Engineer: This site mixes exposed nonpolar side chains with charges and backbone groups along its strands. How should a helical minibinder cover the greasy parts while satisfying the polar ones?

The target is bacterial ribosome hibernation promoting factor: MGTTTISFRHIDPDESLRAYAEEKMARLQKYVEVPLDIHVVLSLERKYRQRVDVMCTLNGTVINAHEVMDDMRAAIDKILDKLERRLIRYREKLKKYREVKPKYTTSFQEQGSAKIIIPRTIDAKPMDHEEAIMQLEASGNSFMIFRDRGKGNVCVVYKRKDGNFSLIETTGKTA

The starting binder is: DFEIDAEILQEFLKHMSEEDMVEYIVNRALDYREELIEEGVSPKEARERMLELLIMRLILVQEYFN

A model of the two together, with the target as the first chain:
Amino acid sequence: MGTTTISFRHIDPDESLRAYAEEKMARLQKYVEVPLDIHVVLSLERKYRQRVDVMCTLNGTVINAHEVMDDMRAAIDKILDKLERRLIRYREKLKKYREVKPKYTTSFQEQGSAKIIIPRTIDAKPMDHEEAIMQLEASGNSFMIFRDRGKGNVCVVYKRKDGNFSLIETTGKTA
Amino acid sequence: DFEIDAEILQEFLKHMSEEDMVEYIVNRALDYREELIEEGVSPKEARERMLELLIMRLILVQEYFN
Repeated sequence: MGTTTISFRHIDPDESLRAYAEEKMARLQKYVEVPLDIHVVLSLERKYRQRVDVMCTLNGTVINAHEVMDDMRAAIDKILDKLERRLIRYREKLKKYREVKPKYTTSFQEQGSAKIIIPRTIDAKPMDHEEAIMQLEASGNSFMIFRDRGKGNVCVVYKRKDGNFSLIETTGKTA
Repeated sequence: DFEIDAEILQEFLKHMSEEDMVEYIVNRALDYREELIEEGVSPKEARERMLELLIMRLILVQEYFN
């Protein structure tokens, strides 16, 4: 059975609100066949901005969302709707993969025109994608930031729990 | 907004593996991009801000687990 953990930040703990959040989050379990581990943070972002952040983990996948409203119970209701839709979409993707004979060992790219402004000092060593994956595996780290040797753009590579790698990069299109 | 987002990250770090947190941050960054586009930010600028958030948060996760 999955677990639900409720934490409070910048607001006093409220046991009736905890019970409300727990009750609502428990409804998410009906959309999936595997146990959900659910972590909820209830916070006050600033006056009149009640914030709910939820992180669900299942089967090596993370599904998360947040909502900001002027009422905490309303925010919890709204985030429940959002998470339900995301869990349904996740479930439908699983059915599609089973029907299309799943294939692993992929990298993907998010493409776009971008100029990266990094406000902190970050040394992103030049590498091609294949080298970056090898270095990530050798390091034992969960991700690596590098500079694509060909394009010069900043990239992030990380290992997914399914054993495949994901790549996030920008295009180097500048006028 | 970034300050609260970073504090929420710290709260999740107490309960989650490094691998789960990397995926959380990627998901959050993609959502952030969509939020910015919905607010009228150009797709180019939204992507730049998404990458800034992504990189800053991944460094925090790395520092926490190492």

Analyst: Its first two helices lie against the target's strands around Val41, Met55 and Val62, while the third reaches target Ile116 and Phe143. The structures and binding effects we discuss all come from computation, with nothing measured.

Engineer: Take R47E with L58Y, in helix 3. Arg47 hydrogen-bonds to the backbone of target Gln111, and Leu58 rests against target Phe143 and Val156.

Analyst: The pair is expected to enhance affinity and becomes the working design, our baseline for comparison. The binder shifts, Glu47 hydrogen-bonds to target Thr171, and Tyr58 meets target Phe143. Aromatic packing may help, but neither edit is isolated.

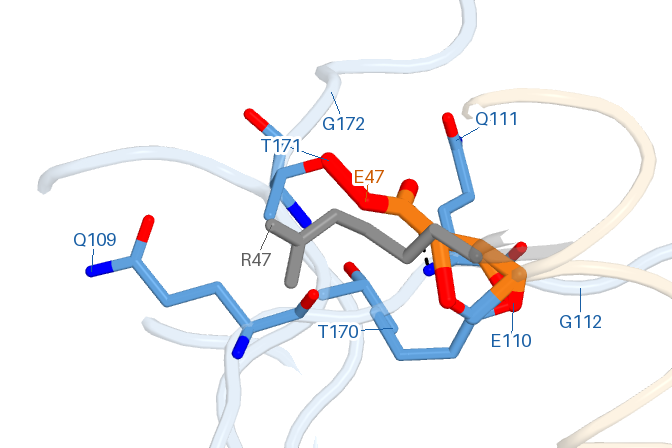
R47E near target Gln111 and Thr171, with the old side chain gray, the new one orange and target residues blue. These views use one predicted model apiece and draw its polar contacts as dashes; some don't hold up in repeat predictions, and the text doesn't count them.

Engineer: What about D31N with I59E? Asp31, in helix 2, forms a salt bridge with target Arg86; Ile59, in helix 3, now has no regular partner.

Analyst: They are expected to reduce affinity sharply, so both are dropped. No reliable binding position emerges. A neutral amide cannot preserve the salt bridge, though the added charge at 59 could also matter.

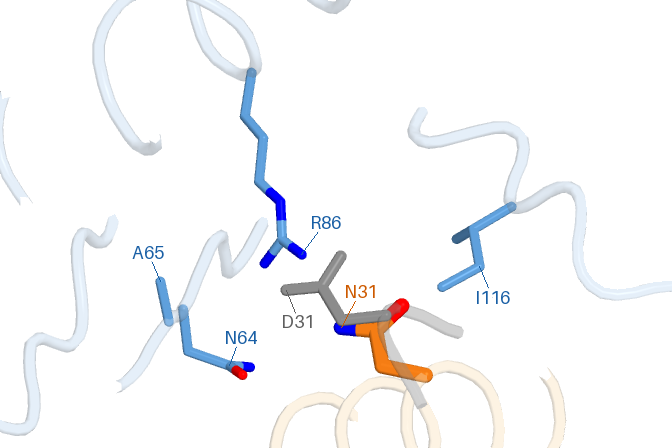
D31N near target Asn64 and Arg86.

Engineer: And F12R with E48F? Phe12, in helix 1, covers target His39, Val41, Asp53, Val54 and Met55. Glu48, in helix 3, lacks a lasting contact.

Analyst: Predicted affinity falls steeply, with no dependable pose, and we keep neither. Placing a charge on that partly nonpolar patch is a plausible cost, although Phe48 may contribute.

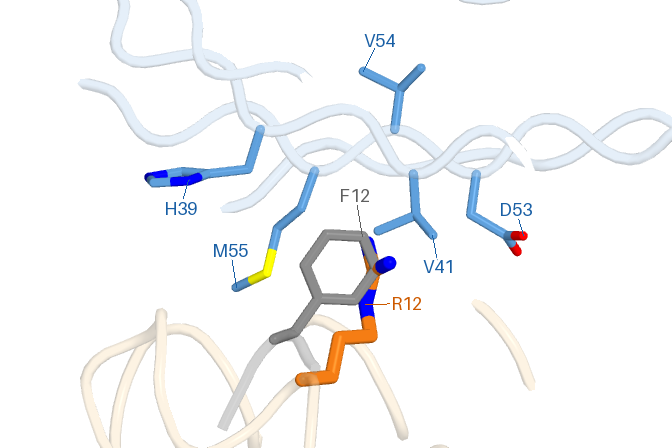
F12R overlaid on the earlier pose, beside target His39, Val41 and Met55.

Engineer: Consider D20N. Asp20, in helix 2, touches target Val62 and pairs with the charge of target Lys161.

Analyst: Affinity is expected to stay about level, so the working design stands. Asn20 retains the Val62 contact but loses Lys161, suggesting that this salt bridge adds little.

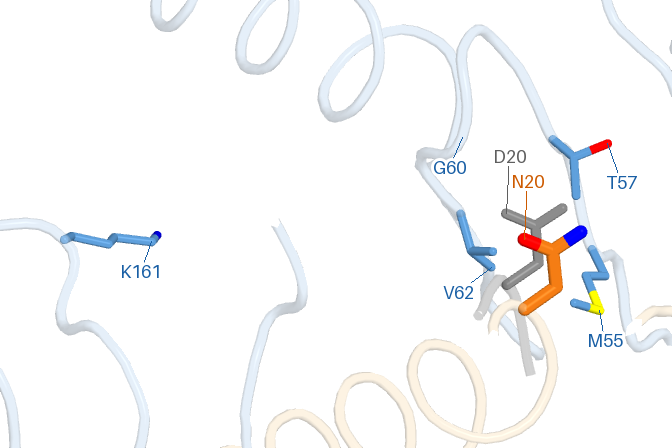
D20N near target Val62 and Lys161.

Engineer: What if that aspartate takes D20E, alongside E23Q? Glu23, in the same helix, contacts target Thr61 and Val62 and hydrogen-bonds to the latter's backbone.

Analyst: This variant is expected to enhance affinity, and both edits carry forward. In a shifted pose, Glu20 touches target Thr57 and Val62, while Gln23 bonds to the backbone of target Gly60 as well as Val62. Longer reach and an amide that both donates and accepts hydrogen bonds could each help.

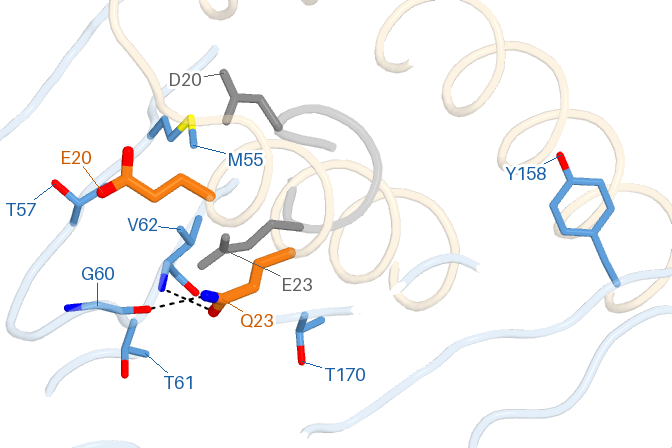
D20E and E23Q near target Thr57, Gly60 and Val62.

Engineer: How does M16F fare? Met16, in the loop after helix 1, lies against target His39, Met55 and Thr57.

Analyst: Phe16 is expected to enhance affinity and joins the working design. It keeps those partners, and the binder adjusts so that its Leu51 meets target Ile116. A broad, rigid ring may cover the patch better than flexible methionine.

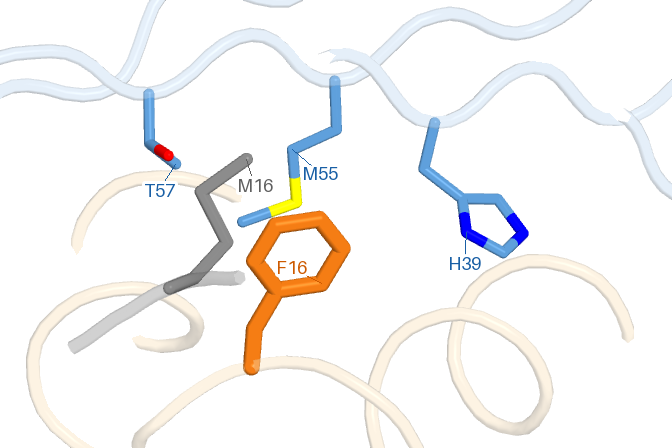
M16F beside target His39, Met55 and Thr57.

Engineer: Take M21K with E47I. Met21, in helix 2, leans on target Met55, while Glu47 no longer holds a consistent contact.

Analyst: The prediction is a severe loss of affinity with no trustworthy pose, so both are discarded. Lysine may be hard to bury against methionine, but its effect cannot be separated from that of Ile47.

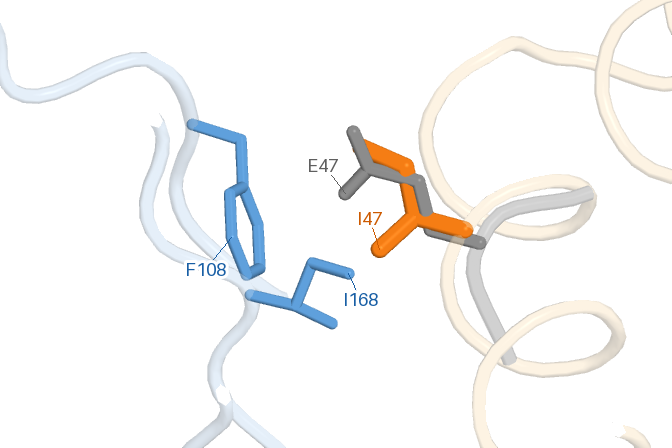
E47I overlaid on the earlier pose, near target Phe108 and Ile168.

Engineer: What about D1S and I55Q? The backbone of the binder's terminal Asp1 bonds to target Glu45, and Ile55, in helix 3, sits against target Pro119.

Analyst: Little change in affinity is expected, and neither is adopted. The pose moves: Ser1 only grazes Glu45, while Gln55 contacts target Ile118 and bonds to Pro119's backbone. Gains and losses may cancel.

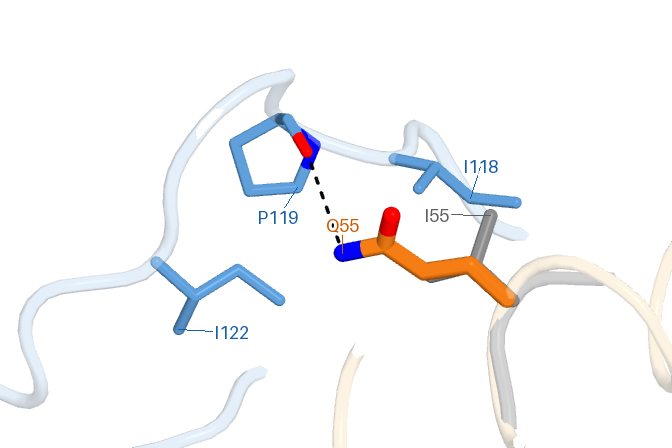
I55Q near target Ile118 and Pro119, with the old binder overlaid on the new pose.

Engineer: Suppose I55Q comes with I4R instead. Ile4, in helix 1, nestles against target Glu45 and Arg51.

Analyst: Predicted affinity again holds roughly steady, so we keep neither. The binder shifts, and Arg4 bonds to target His10 and the backbone of target Leu44, while Gln55 just brushes target Ile117. Both positions seem to tolerate polar side chains.

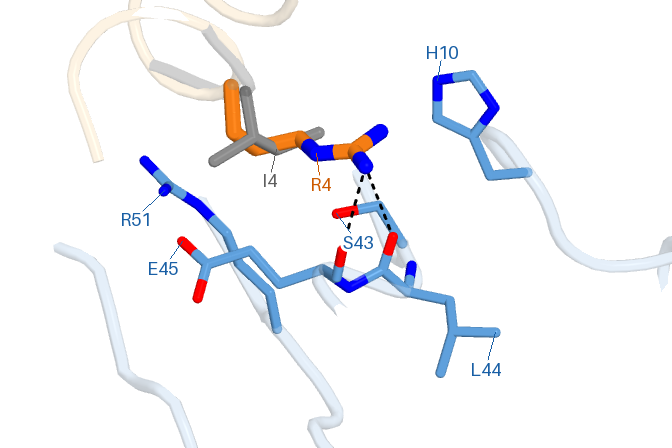
I4R near target His10, Leu44 and Glu45, with the old binder overlaid on the new pose.

Engineer: And Q23Y with Y24T? Gln23 bonds to the target backbone at Gly60 and Val62. Tyr24 covers target Met55 and Asn64, also bonding to Asn64 through its own backbone.

Analyst: These are expected to reduce affinity drastically and are set aside. No convincing pose remains. Losing the amide, shrinking the aromatic side chain, or both could be responsible.

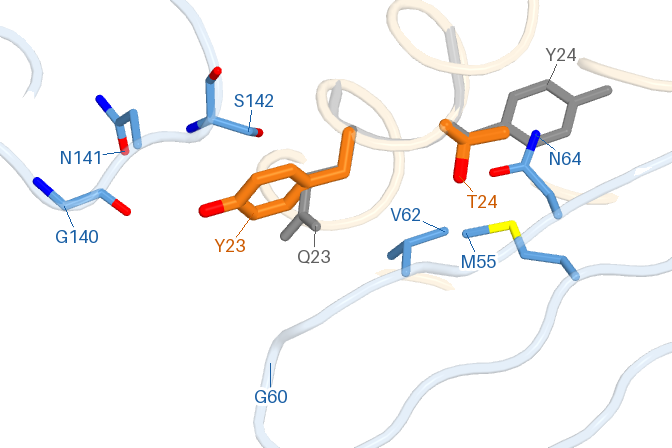
Q23Y and Y24T overlaid on the earlier pose, near target Met55, Val62 and Asn64.

Engineer: How about Q23F with D31A? That replaces the same backbone-bonding glutamine and the aspartate paired with target Arg86.

Analyst: A large drop in affinity is predicted, so the working design stays. The binder repositions, with Phe23 against target Val62, Ile122, Ile145 and Val154, and Ala31 without a steady partner. The new nonpolar contacts apparently cannot offset the lost hydrogen bonds, salt bridge and packing elsewhere.

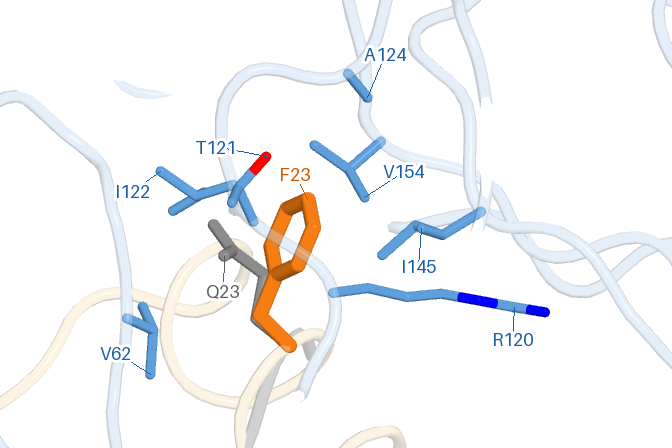
Q23F near target Val62, Ile122 and Ile145, with the old binder overlaid on the new pose.

Engineer: Consider E20V alone. Glu20 spans target Thr57 and Val62.

Analyst: Valine is expected to reduce affinity and is not kept. The pose shifts, and only the Val62 contact survives. Since asparagine was tolerated earlier, lost charge seems a weaker explanation than a short, branched, nonpolar side chain fitting poorly here.

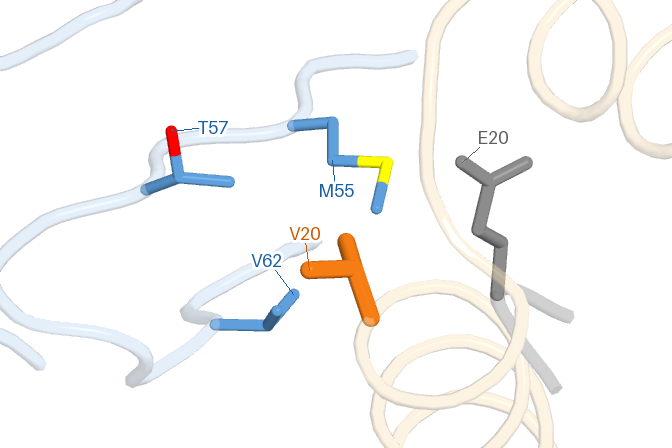
E20V beside target Thr57 and Val62.

Engineer: What does R33K do? Arg33, in helix 2, currently has no stable target contact.

Analyst: It leaves expected affinity essentially unchanged and is not carried forward. Despite a shift in pose, Lys33 finds no partner either, consistent with a peripheral position.

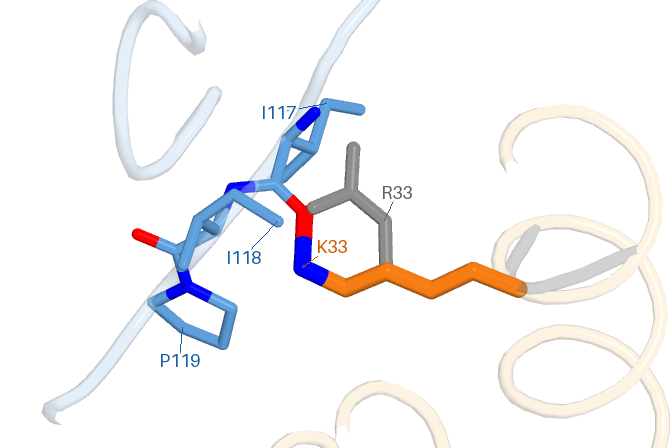
R33K near target Ile117 and Pro119, with the old binder overlaid on the new pose.

Engineer: Take E48D with I55T. Glu48 skims target Ala114, and Ile55 rests on target Pro119.

Analyst: No clear change in affinity is predicted, so both are left out. After a shift, Thr55 loses contact and Asp48 approaches the like charge of target Asp123. The binder's Lys44 forms a salt bridge with Asp123, perhaps compensating.

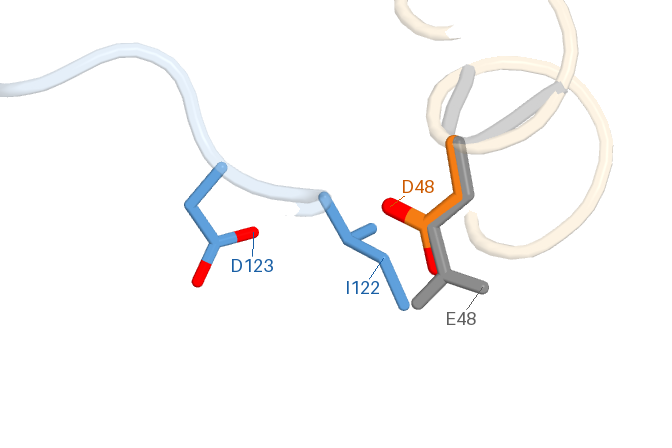
E48D near target Ile122 and Asp123, with the old binder overlaid on the new pose.

Engineer: And K44R with E48Q? Lys44, in helix 3, has no regular partner in the working design, and Glu48 has only that glancing contact.

Analyst: Expected affinity is much the same, and neither stays. The pose changes, but neither new side chain engages the target steadily, which may explain the indifference.

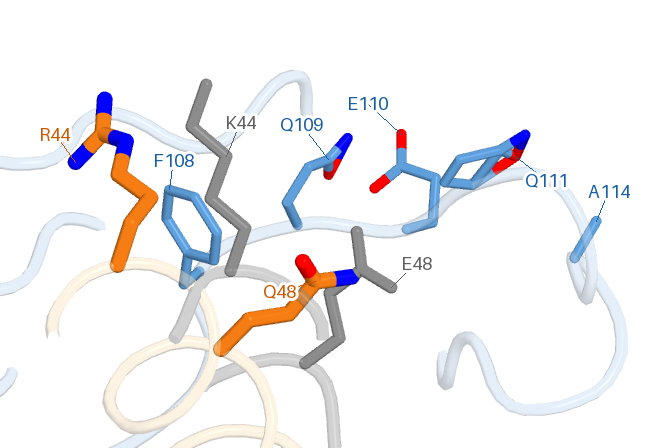
K44R and E48Q near target Glu110, Gln111 and Ala114.

Engineer: What about F12Y? Phe12 now packs against target His39, Val41, Asp53 and Met55.

Analyst: The added hydroxyl is expected to reduce affinity, so Phe12 remains. The binder moves, Tyr12 retains only Met55, and binder Met21 loses its contact with that residue. The patch may have little room for a polar tip.

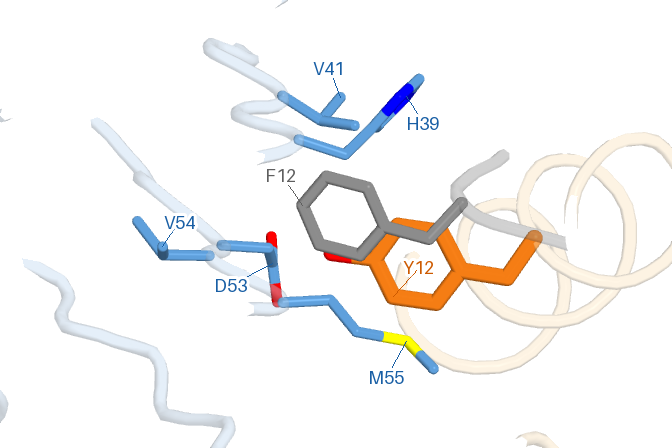
F12Y among target His39, Val41, Asp53 and Met55.

Engineer: Which design comes out best overall?

Analyst: The one carrying M16F, D20E, E23Q, R47E and L58Y. Its predicted affinity is far above the start's, and its interface is modelled with confidence.

Its sequence is: DFEIDAEILQEFLKHFSEEEMVQYIVNRALDYREELIEEGVSPKEAEERMLELLIMRYILVQEYFN

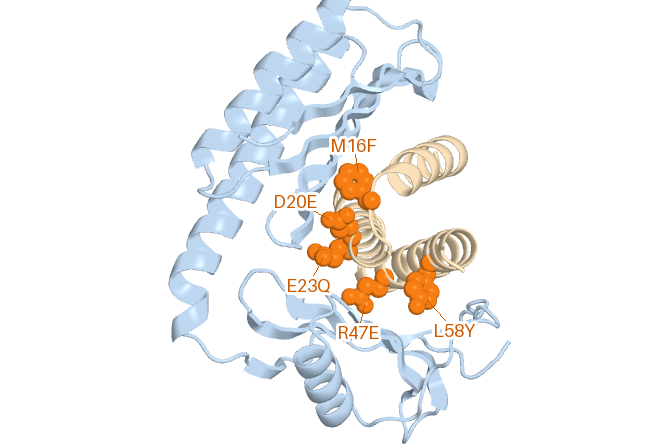
The final complex, with the target pale blue, the binder pale orange and the changed side chains as orange spheres.

Engineer: So what does this target want from a binder?

Analyst: The predictions favor phenylalanine at binder positions 12 and 16, covering the patch around target His39 and Met55, with Met21 and Tyr24 alongside. They favor long, polar Glu20 near target Thr57, Gln23 bonding to the target backbone, and Asp31 facing target Arg86. Binder Asn27 adds bonds to target Val62 and Asn64, and Tyr58 meets target Phe143. Binder positions 4, 33, 44 and 55 appear more forgiving.

The clearest things to avoid are tyrosine at 12 and valine at 20. Positive charges at 12 or 21, aromatics at 23, a small residue at 24 and losing the acid at 31 also look unfavorable, though that evidence comes only from paired edits.